Side-chain changes in a minibinder against an Enterococcus minor capsid protein

The starting design was a 92-residue minibinder, modelled with three strands and their neighbouring loops lying against the minor capsid protein of Enterococcus. All structures and effects on binding described here came from a structure prediction model, not from laboratory experiments.

Target sequence, possibly a single domain of the protein: MDFIHRLQEVASKADVPVIIHAIDQEESIRLSSQAGGRTEKTYMSGNKIKDLPFEFVYKTKSARADQVMAQLAEIIEDTQDIPSEDGSYQFMGLTIANEPFFIGRDNQQFLYYRLVIQAKLYIIKRKQESE

Starting binder sequence: DEIIGMMLVVIRKEGRGYEYIPILDFYATKKGIKGEYADNVNLSKEAKEKISNLLKEYSKKLKEIIKDRKKVKELLEELKKELEKVVEEYFQ

Folding the sequences together gives this model.
Amino acid sequence: MDFIHRLQEVASKADVPVIIHAIDQEESIRLSSQAGGRTEKTYMSGNKIKDLPFEFVYKTKSARADQVMAQLAEIIEDTQDIPSEDGSYQFMGLTIANEPFFIGRDNQQFLYYRLVIQAKLYIIKRKQESE
Amino acid sequence: DEIIGMMLVVIRKEGRGYEYIPILDFYATKKGIKGEYADNVNLSKEAKEKISNLLKEYSKKLKEIIKDRKKVKELLEELKKELEKVVEEYFQ
Repeated sequence: MDFIHRLQEVASKADVPVIIHAIDQEESIRLSSQAGGRTEKTYMSGNKIKDLPFEFVYKTKSARADQVMAQLAEIIEDTQDIPSEDGSYQFMGLTIANEPFFIGRDNQQFLYYRLVIQAKLYIIKRKQESE
Repeated sequence: DEIIGMMLVVIRKEGRGYEYIPILDFYATKKGIKGEYADNVNLSKEAKEKISNLLKEYSKKLKEIIKDRKKVKELLEELKKELEKVVEEYFQ
């Protein structure tokens, strides 16, 4: 399922590097899936509606950190569709689960901010074998 | 093994954001196109009859192309557009 990569592309509009499951030595945003995803409904087709949590962690020394996090949240909320490239899901919206907030500082004086979203996806059951 | 299916969704603009209302899970099978309504769908009997008729119509078209997965996907996309027209007319 390619949703995290499509979400990365959308989030990159904030003009800060967005890196899946990792953070850079310099200013960057880590995008990660969170544990605690839930299935809302399983249909007779075997396809499912799931709620999946994702986390953005912004590392910066910038005085404009609150502006960047507000911009990221706005970009994500304003997006009507985040379509799959491989047909593995249909996008059914997302919400801001936790507003951006400060979570800490490291030994190099980088500040860290966290934003959590919930994505609702219709997941299409996929065959693993080639045909 | 692989199910080719789609969720019919009504999208409404709500302030700055969007509301996504699931309506119908519909999918191709060897016996035709089946549908399962989402929870709490508020559609008239007339709308549901039109939806049922579209599923039957497209089930006939499916039989001719069932082994071509690309054509089945295209057929379901076409069906989705027709179902959207019905829902836009009757959903509120």

At the centre, binder M7 and D25 rested against target Y43 and Y122. To one side, binder Y20 covered target F91, M92 and G93, and binder R16 paired with target D78. Elsewhere, binder E36 met target Y43 and M44, binder D39 paired with target K41, and the binder's N-terminal loop lay beside target S45 and K127.

Round 1 changed the binder by M6→V/P22→H/Y27→N. M6 had grazed target Q90 and Y122, while on the second strand P22 had rested on target M92 and Y27 on target S45. The variant ranked far worse than the starting design, which remained the baseline. No reliable pose emerged, so the loss could not be traced to a particular contact or change.

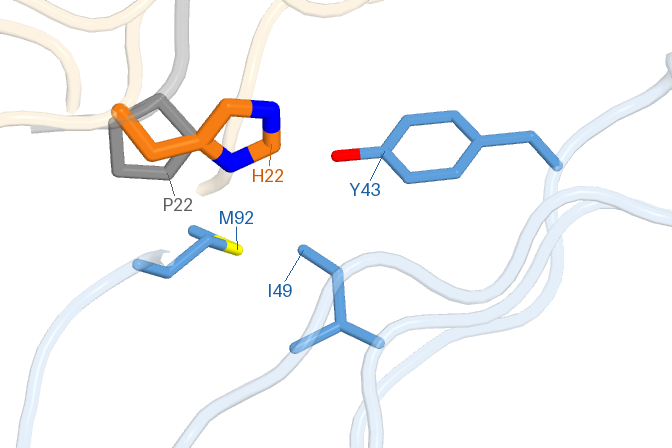
Binder P22→H near target Y43, I49 and M92, with the old side chain gray, the new one orange and target residues blue. Only one of the repeated predictions is pictured each time, with dashes for its possible hydrogen bonds; only those that persist from model to model count as bonds in the text.

Round 2 made the single change E2→N in the N-terminal loop, where the glutamate had leaned on target K127. The ranking was essentially unchanged, and the baseline stood. The asparagine touched both target R126 and K127, and the result suggested that a negative charge here had contributed little despite these basic neighbours.

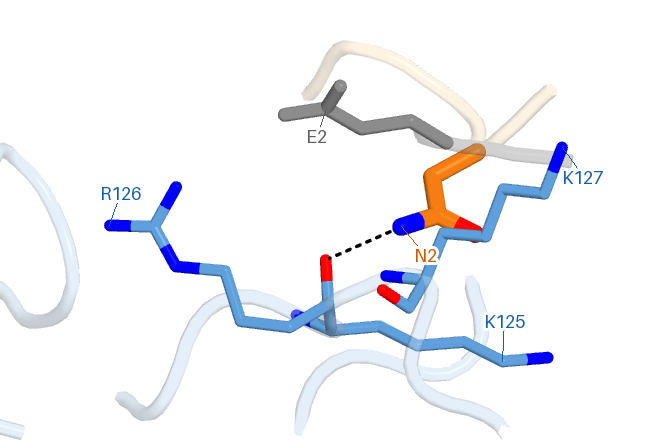
Binder E2→N beside target K125, R126 and K127.

In round 3, Y27→N alone replaced the ring that had lain against target S45. This design outperformed the baseline in silico and took its place. N27 hydrogen-bonded to target N47, and binder M6 gained a backbone hydrogen bond to target Y122. A compact amide apparently suited this polar patch better than a bulky ring.

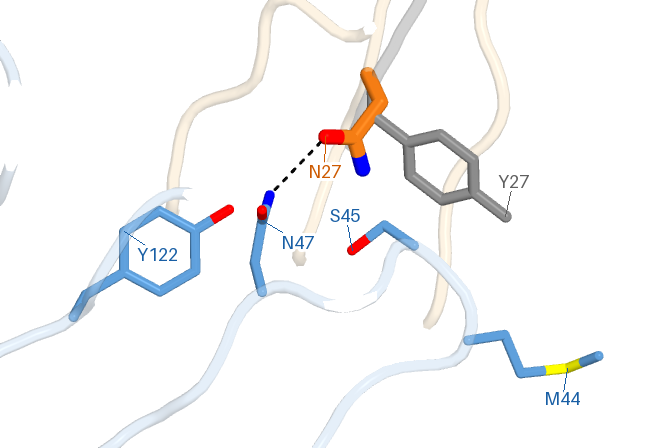
Binder Y27→N among target M44, S45, N47 and Y122.

Round 4 introduced R16→H in a loop, where the arginine had formed salt bridges with target E74, E77 and D78. By the model, the variant was about as likely to bind as the baseline, and it was not kept. Histidine only brushed target E77 and D78. The salt bridges therefore seemed to add little, as is common where water competes for charged groups.

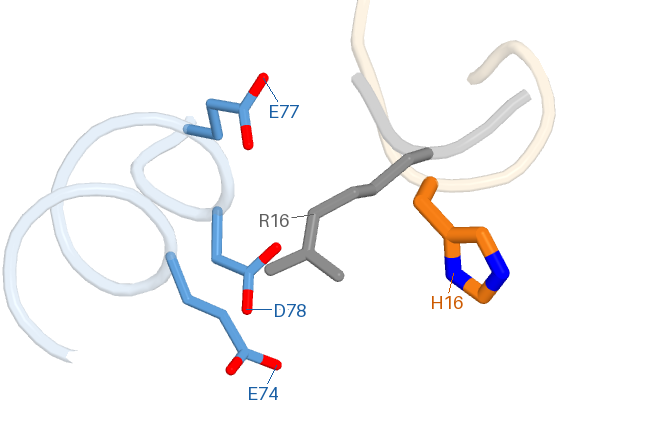
Binder R16→H facing target E74, E77 and D78.

Round 5 enlarged two small residues through G5→A/A38→R. G5, on the first strand, had made glancing contact with target N47, Y122 and I124, and loop residue A38 with target Y43. The pair was computed to be highly unfavorable and was dropped. The model could not place the binder with confidence. Crowding was plausible, although either position could have been responsible.

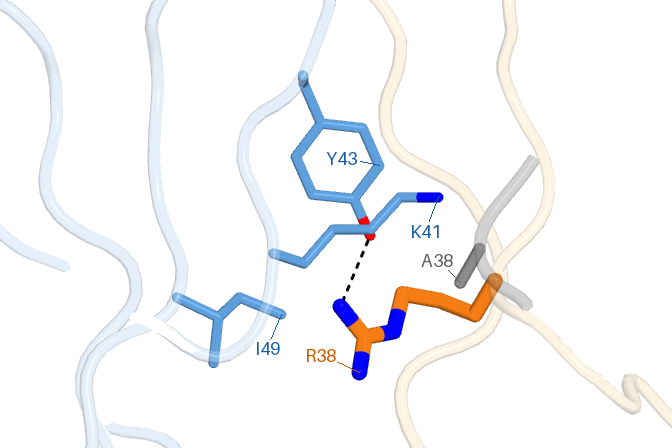
Binder A38→R near target K41, Y43 and I49.

Round 6 combined D1→H/E2→Q/Y18→R. Both acidic residues had been only just in reach of target K127, while Y18, on the second strand, had lain against target Q80. The variant ranked about level with the baseline and was set aside. R18 added a hydrogen bond to target Q80, but the terminal residues stayed loosely engaged and binder V9 lost contact with target M92.

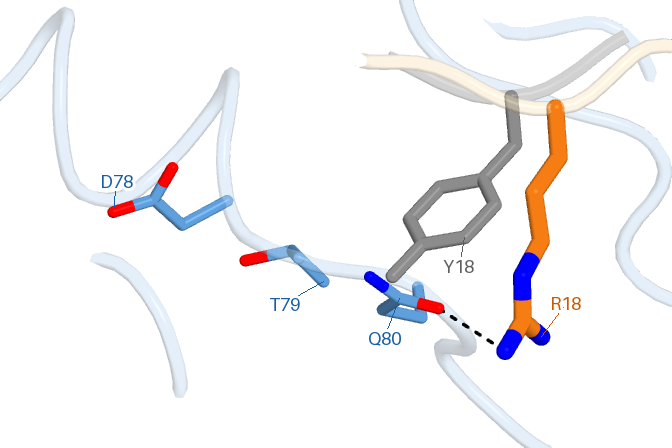
Binder Y18→R beside target D78, T79 and Q80.

Round 7 brought E2→N/I3→Q/M6→V. In the baseline, E2 had skimmed target K127, I3 had skimmed target S45, and M6 had made a backbone hydrogen bond to target Y122. The result was superior by the score, and all three changes were carried forward.

Q3 now hydrogen-bonded to target N47 and the backbone of target S45, and N2 to the backbone of target I124. The main chain of binder D1 and Q3 paired with that of target K127 and K125, whereas V6 made only faint contact. Anchoring of the loop probably explained the gain, although no single change could be credited. With V6 and N27 both accommodated, P22→H became the main suspect in round 1.

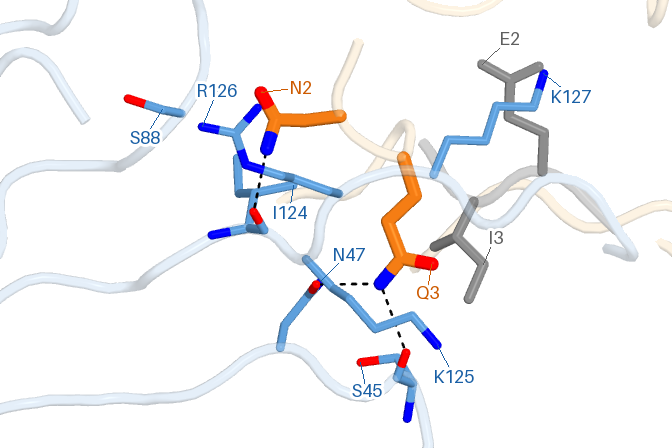
Binder I3→Q and E2→N with target S45, N47, S88 and I124 through K127.

Round 8 applied D25→N/E36→P/A38→L. D25 had contacted target Y43 and hydrogen-bonded to target S45 and Y122. E36, on the third strand, had bonded to the backbone of target M44, and A38 had grazed target Y43. The variant underperformed severely in silico and was discarded, with no dependable pose to inspect. Proline might have distorted the strand, but the lost charge or the larger leucine could also have mattered.

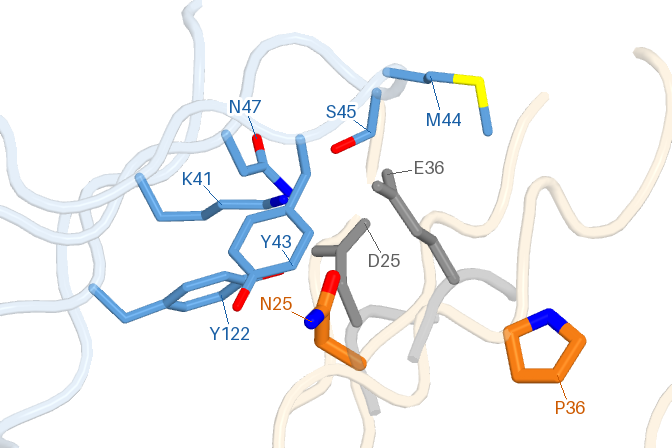
Binder D25→N and E36→P, laid onto the earlier design's pose, with target K41, Y43, M44, S45, N47 and Y122.

Round 9 altered the first strand with V9→M/E14→K. V9 had scarcely reached target Q90 and M92, and E14 had no consistent partner. The model judged this design more likely to bind, and it became the baseline. M9 settled against target M92, while K14 still made no lasting contact. The longer hydrophobic side chain offered the more direct explanation, though the two changes were never separated.

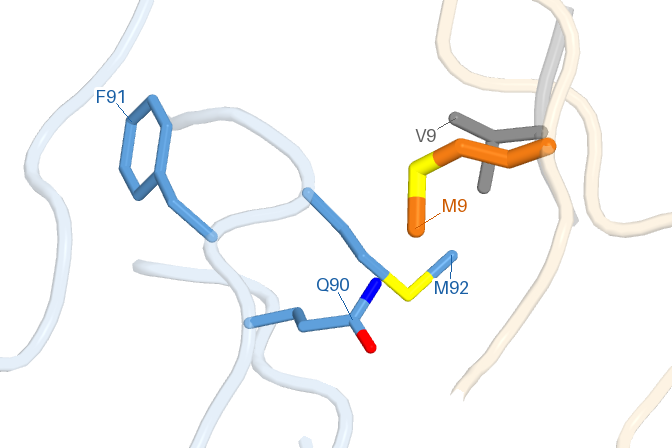
Binder V9→M near target Q90, F91 and M92.

In round 10, A38→F put an aromatic ring where alanine had lightly touched target Y43. The design ranked far worse and was not retained. It yielded no trustworthy pose, just as with the variants carrying arginine or leucine here. Because this change stood alone, it suggested that position 38 had little room, which might also have accounted for rounds 5 and 8.

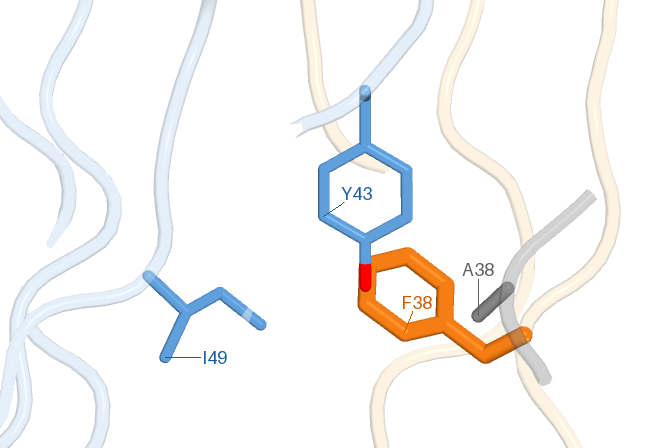
Binder A38→F beside target Y43 and I49.

Round 11 lengthened two acidic side chains through D1→E/D25→Q, neutralizing the second. D1 had paired with the backbone of target K127, and D25 had hydrogen-bonded to target S45, N47 and Y122. The variant was inferior by the score, leaving the baseline in place. Q25 kept its bonds to target S45 and Y122, but both it and binder Q3 lost their bonds to target N47. Binder E1 and N2 also lost their bonds to the target backbone, suggesting that a connected polar network had been disturbed.

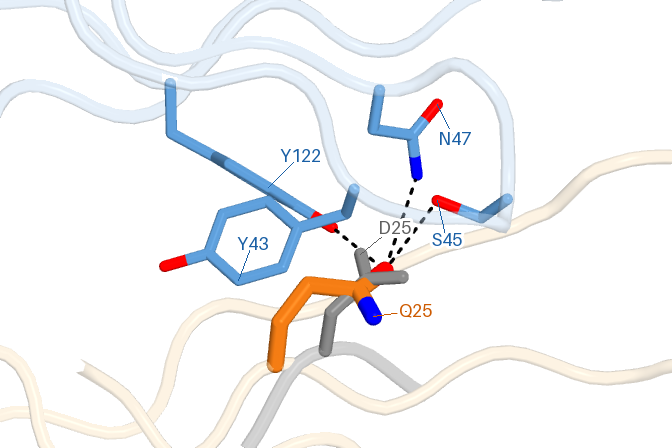
Binder D25→Q among target Y43, S45, N47 and Y122.

Round 12 tested N2→Q/Q3→L/Y20→H. N2 had bonded to target I124, and Q3 to target S45, N47 and K125. Y20 had bonded to the backbone of target Q80 while covering target F91 through G93. The combination was computed to be unfavorable and was not adopted.

Q2 found new partners in target N47 and K125, but L3, whose side chain cannot hydrogen-bond, disengaged, and binder D1 and N27 lost their bonds. H20 stayed well connected to target Q80, F91 and M92, though no longer to G93. The rearranged loop was a plausible cause, without excluding a cost from the smaller ring.

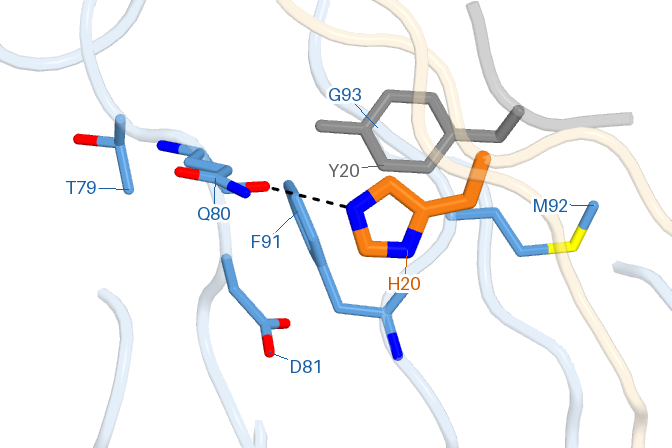
Binder Y20→H with target T79 through D81 and F91 through G93.

Round 13 examined D1→E alone, at the residue whose main chain had bonded to target K127. The change was computed to be roughly neutral, and aspartate was kept. E1 preserved that bond, which does not involve the side chain. By comparison, D25→Q was the likely source of the loss in round 11.

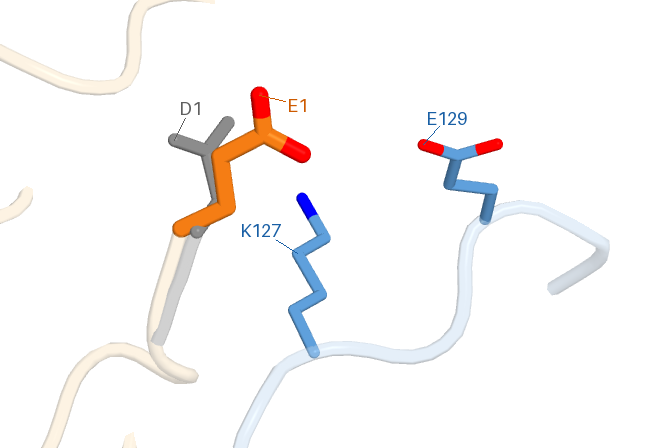
Binder D1→E near target K127 and E129.

Round 14 comprised N2→E/Y20→V/N27→Y, replacing residues that had hydrogen-bonded to target I124, Q80 and N47, respectively. By the model, this variant was far less likely to bind, and the baseline held. All three bonds disappeared, along with several from binder D1 and Q3. E2 lay against target K127, Y27 against target M44 and S45, and V20 reached only target M92. Two regions had thus lost contacts, and their shares of the cost could not be separated.

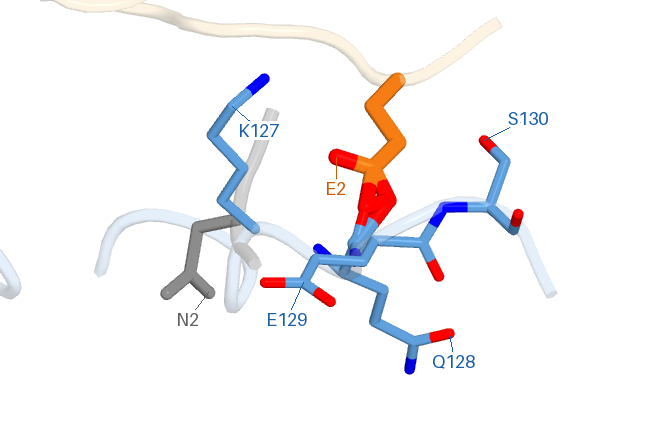
Binder N2→E, with the old binder laid onto the new pose, beside target K127, Q128, E129 and S130.

In round 15, Y18→T shortened the side chain that had rested on target Q80. The design performed comparably in silico and was not carried forward. T18 hydrogen-bonded to that glutamine through both backbone and side chain. Together with round 6, this implied that position 18 did not need an aromatic ring, and that added hydrogen bonds did not guarantee a better ranking.

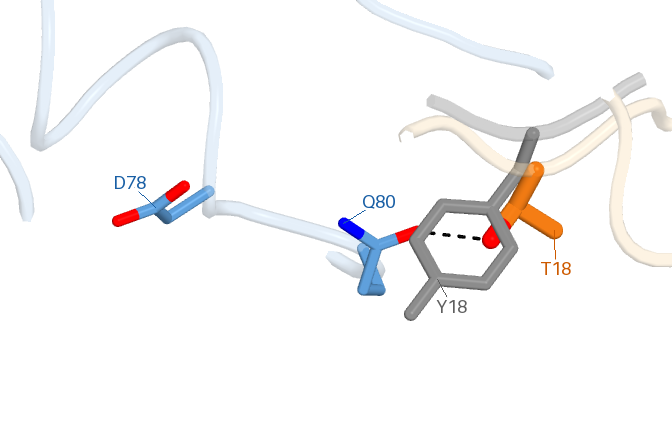
Binder Y18→T beside target D78 and Q80.

Round 16 made the lone change Y20→I, where tyrosine had spanned target F91, M92 and G93 and reached the backbone of target Q80. The variant was greatly inferior by the score and was rejected. Like valine before it, isoleucine retained only target M92, and binder N27 also lost its bond to target N47. Hydrophobicity alone seemed insufficient at a site suited to a flat ring with a polar tip.

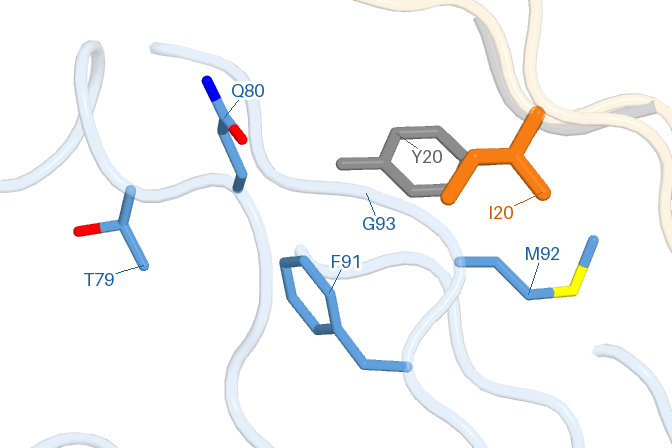
Binder Y20→I with target T79, Q80, F91, M92 and G93.

Round 17 paired Y18→H/E36→Y. Y18 had contacted target Q80, while E36 had lain along target Y43 and M44 and bonded to the latter's backbone. The design underperformed by a wide margin in silico and was dropped. H18 gained a hydrogen bond to target Q80, but Y36 lay on target M44 and S45, without the backbone bond or the contact with target Y43. Since position 18 had tolerated other residues, E36→Y was the likelier cause.

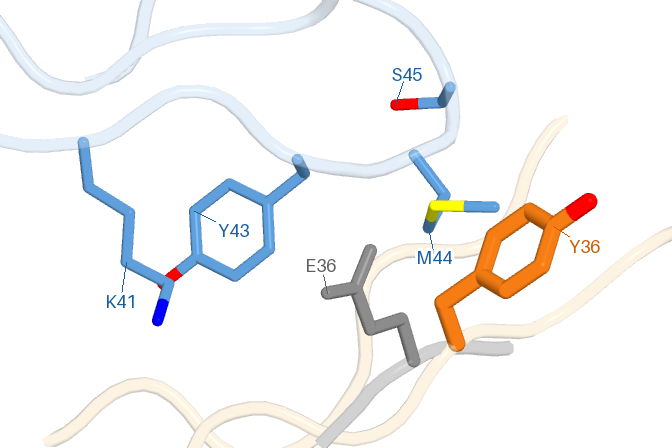
Binder E36→Y near target K41, Y43, M44 and S45.

Round 18 introduced Y20→W/E36→M at the residues that had bonded to the backbones of target Q80 and M44, respectively. It ranked far worse than the baseline and was not kept. In a shifted pose, W20 preserved its bond but left target G93, M36 touched only target Y43, and the N-terminal loop lost hydrogen bonds. Removal of the glutamate again fitted the result, although the bulk of tryptophan might have contributed.

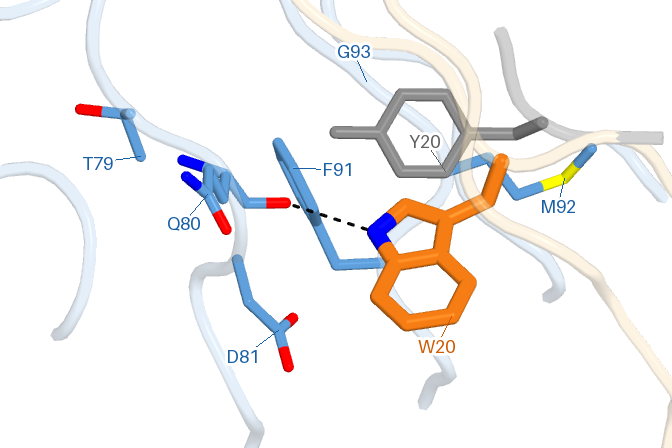
Binder Y20→W with target T79 through D81 and F91 through G93.

The best design overall was that of round 9, carrying E2→N/I3→Q/M6→V/V9→M/E14→K/Y27→N. It ranked far better than the starting design, and its interface was predicted with confidence.

Final binder sequence: DNQIGVMLMVIRKKGRGYEYIPILDFNATKKGIKGEYADNVNLSKEAKEKISNLLKEYSKKLKEIIKDRKKVKELLEELKKELEKVVEEYFQ

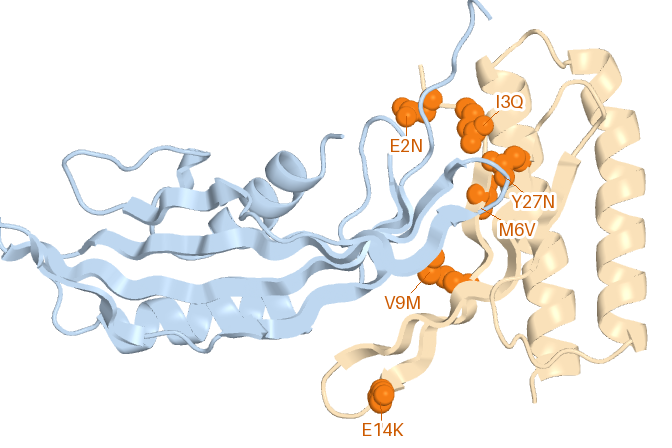
The whole final complex, with the target pale blue, the binder pale orange and side chains that differ from the start as orange spheres.

Taken together, the predictions favored a binder that joined a polar network to close hydrophobic packing. Around target S45 and N47, they preferred glutamine at binder position 3, aspartate at 25 and asparagine at 27, with binder N2 helping to tie the terminal loop to the target backbone. On target M92 they favored binder M9 and P22 beside Y20, whose ring and hydroxyl suited the surface between target G93 and Q80. Glutamate was preferred at binder position 36, where it bonded to the backbone of target M44. Binder M7 covered target Y43 and Y122 but was never varied, and the preferences at positions 2, 3, 9, 22, 25 and 36 rested on combined changes.

Binder positions 1, 16 and 18 accepted substitutions with little computed effect. The predictions argued against a bulky residue at binder position 38 or a branched aliphatic one at 20 and, more tentatively, against histidine at 22, a longer neutral side chain at 25, a hydrophobic one at 3, or loss of the glutamate at 36.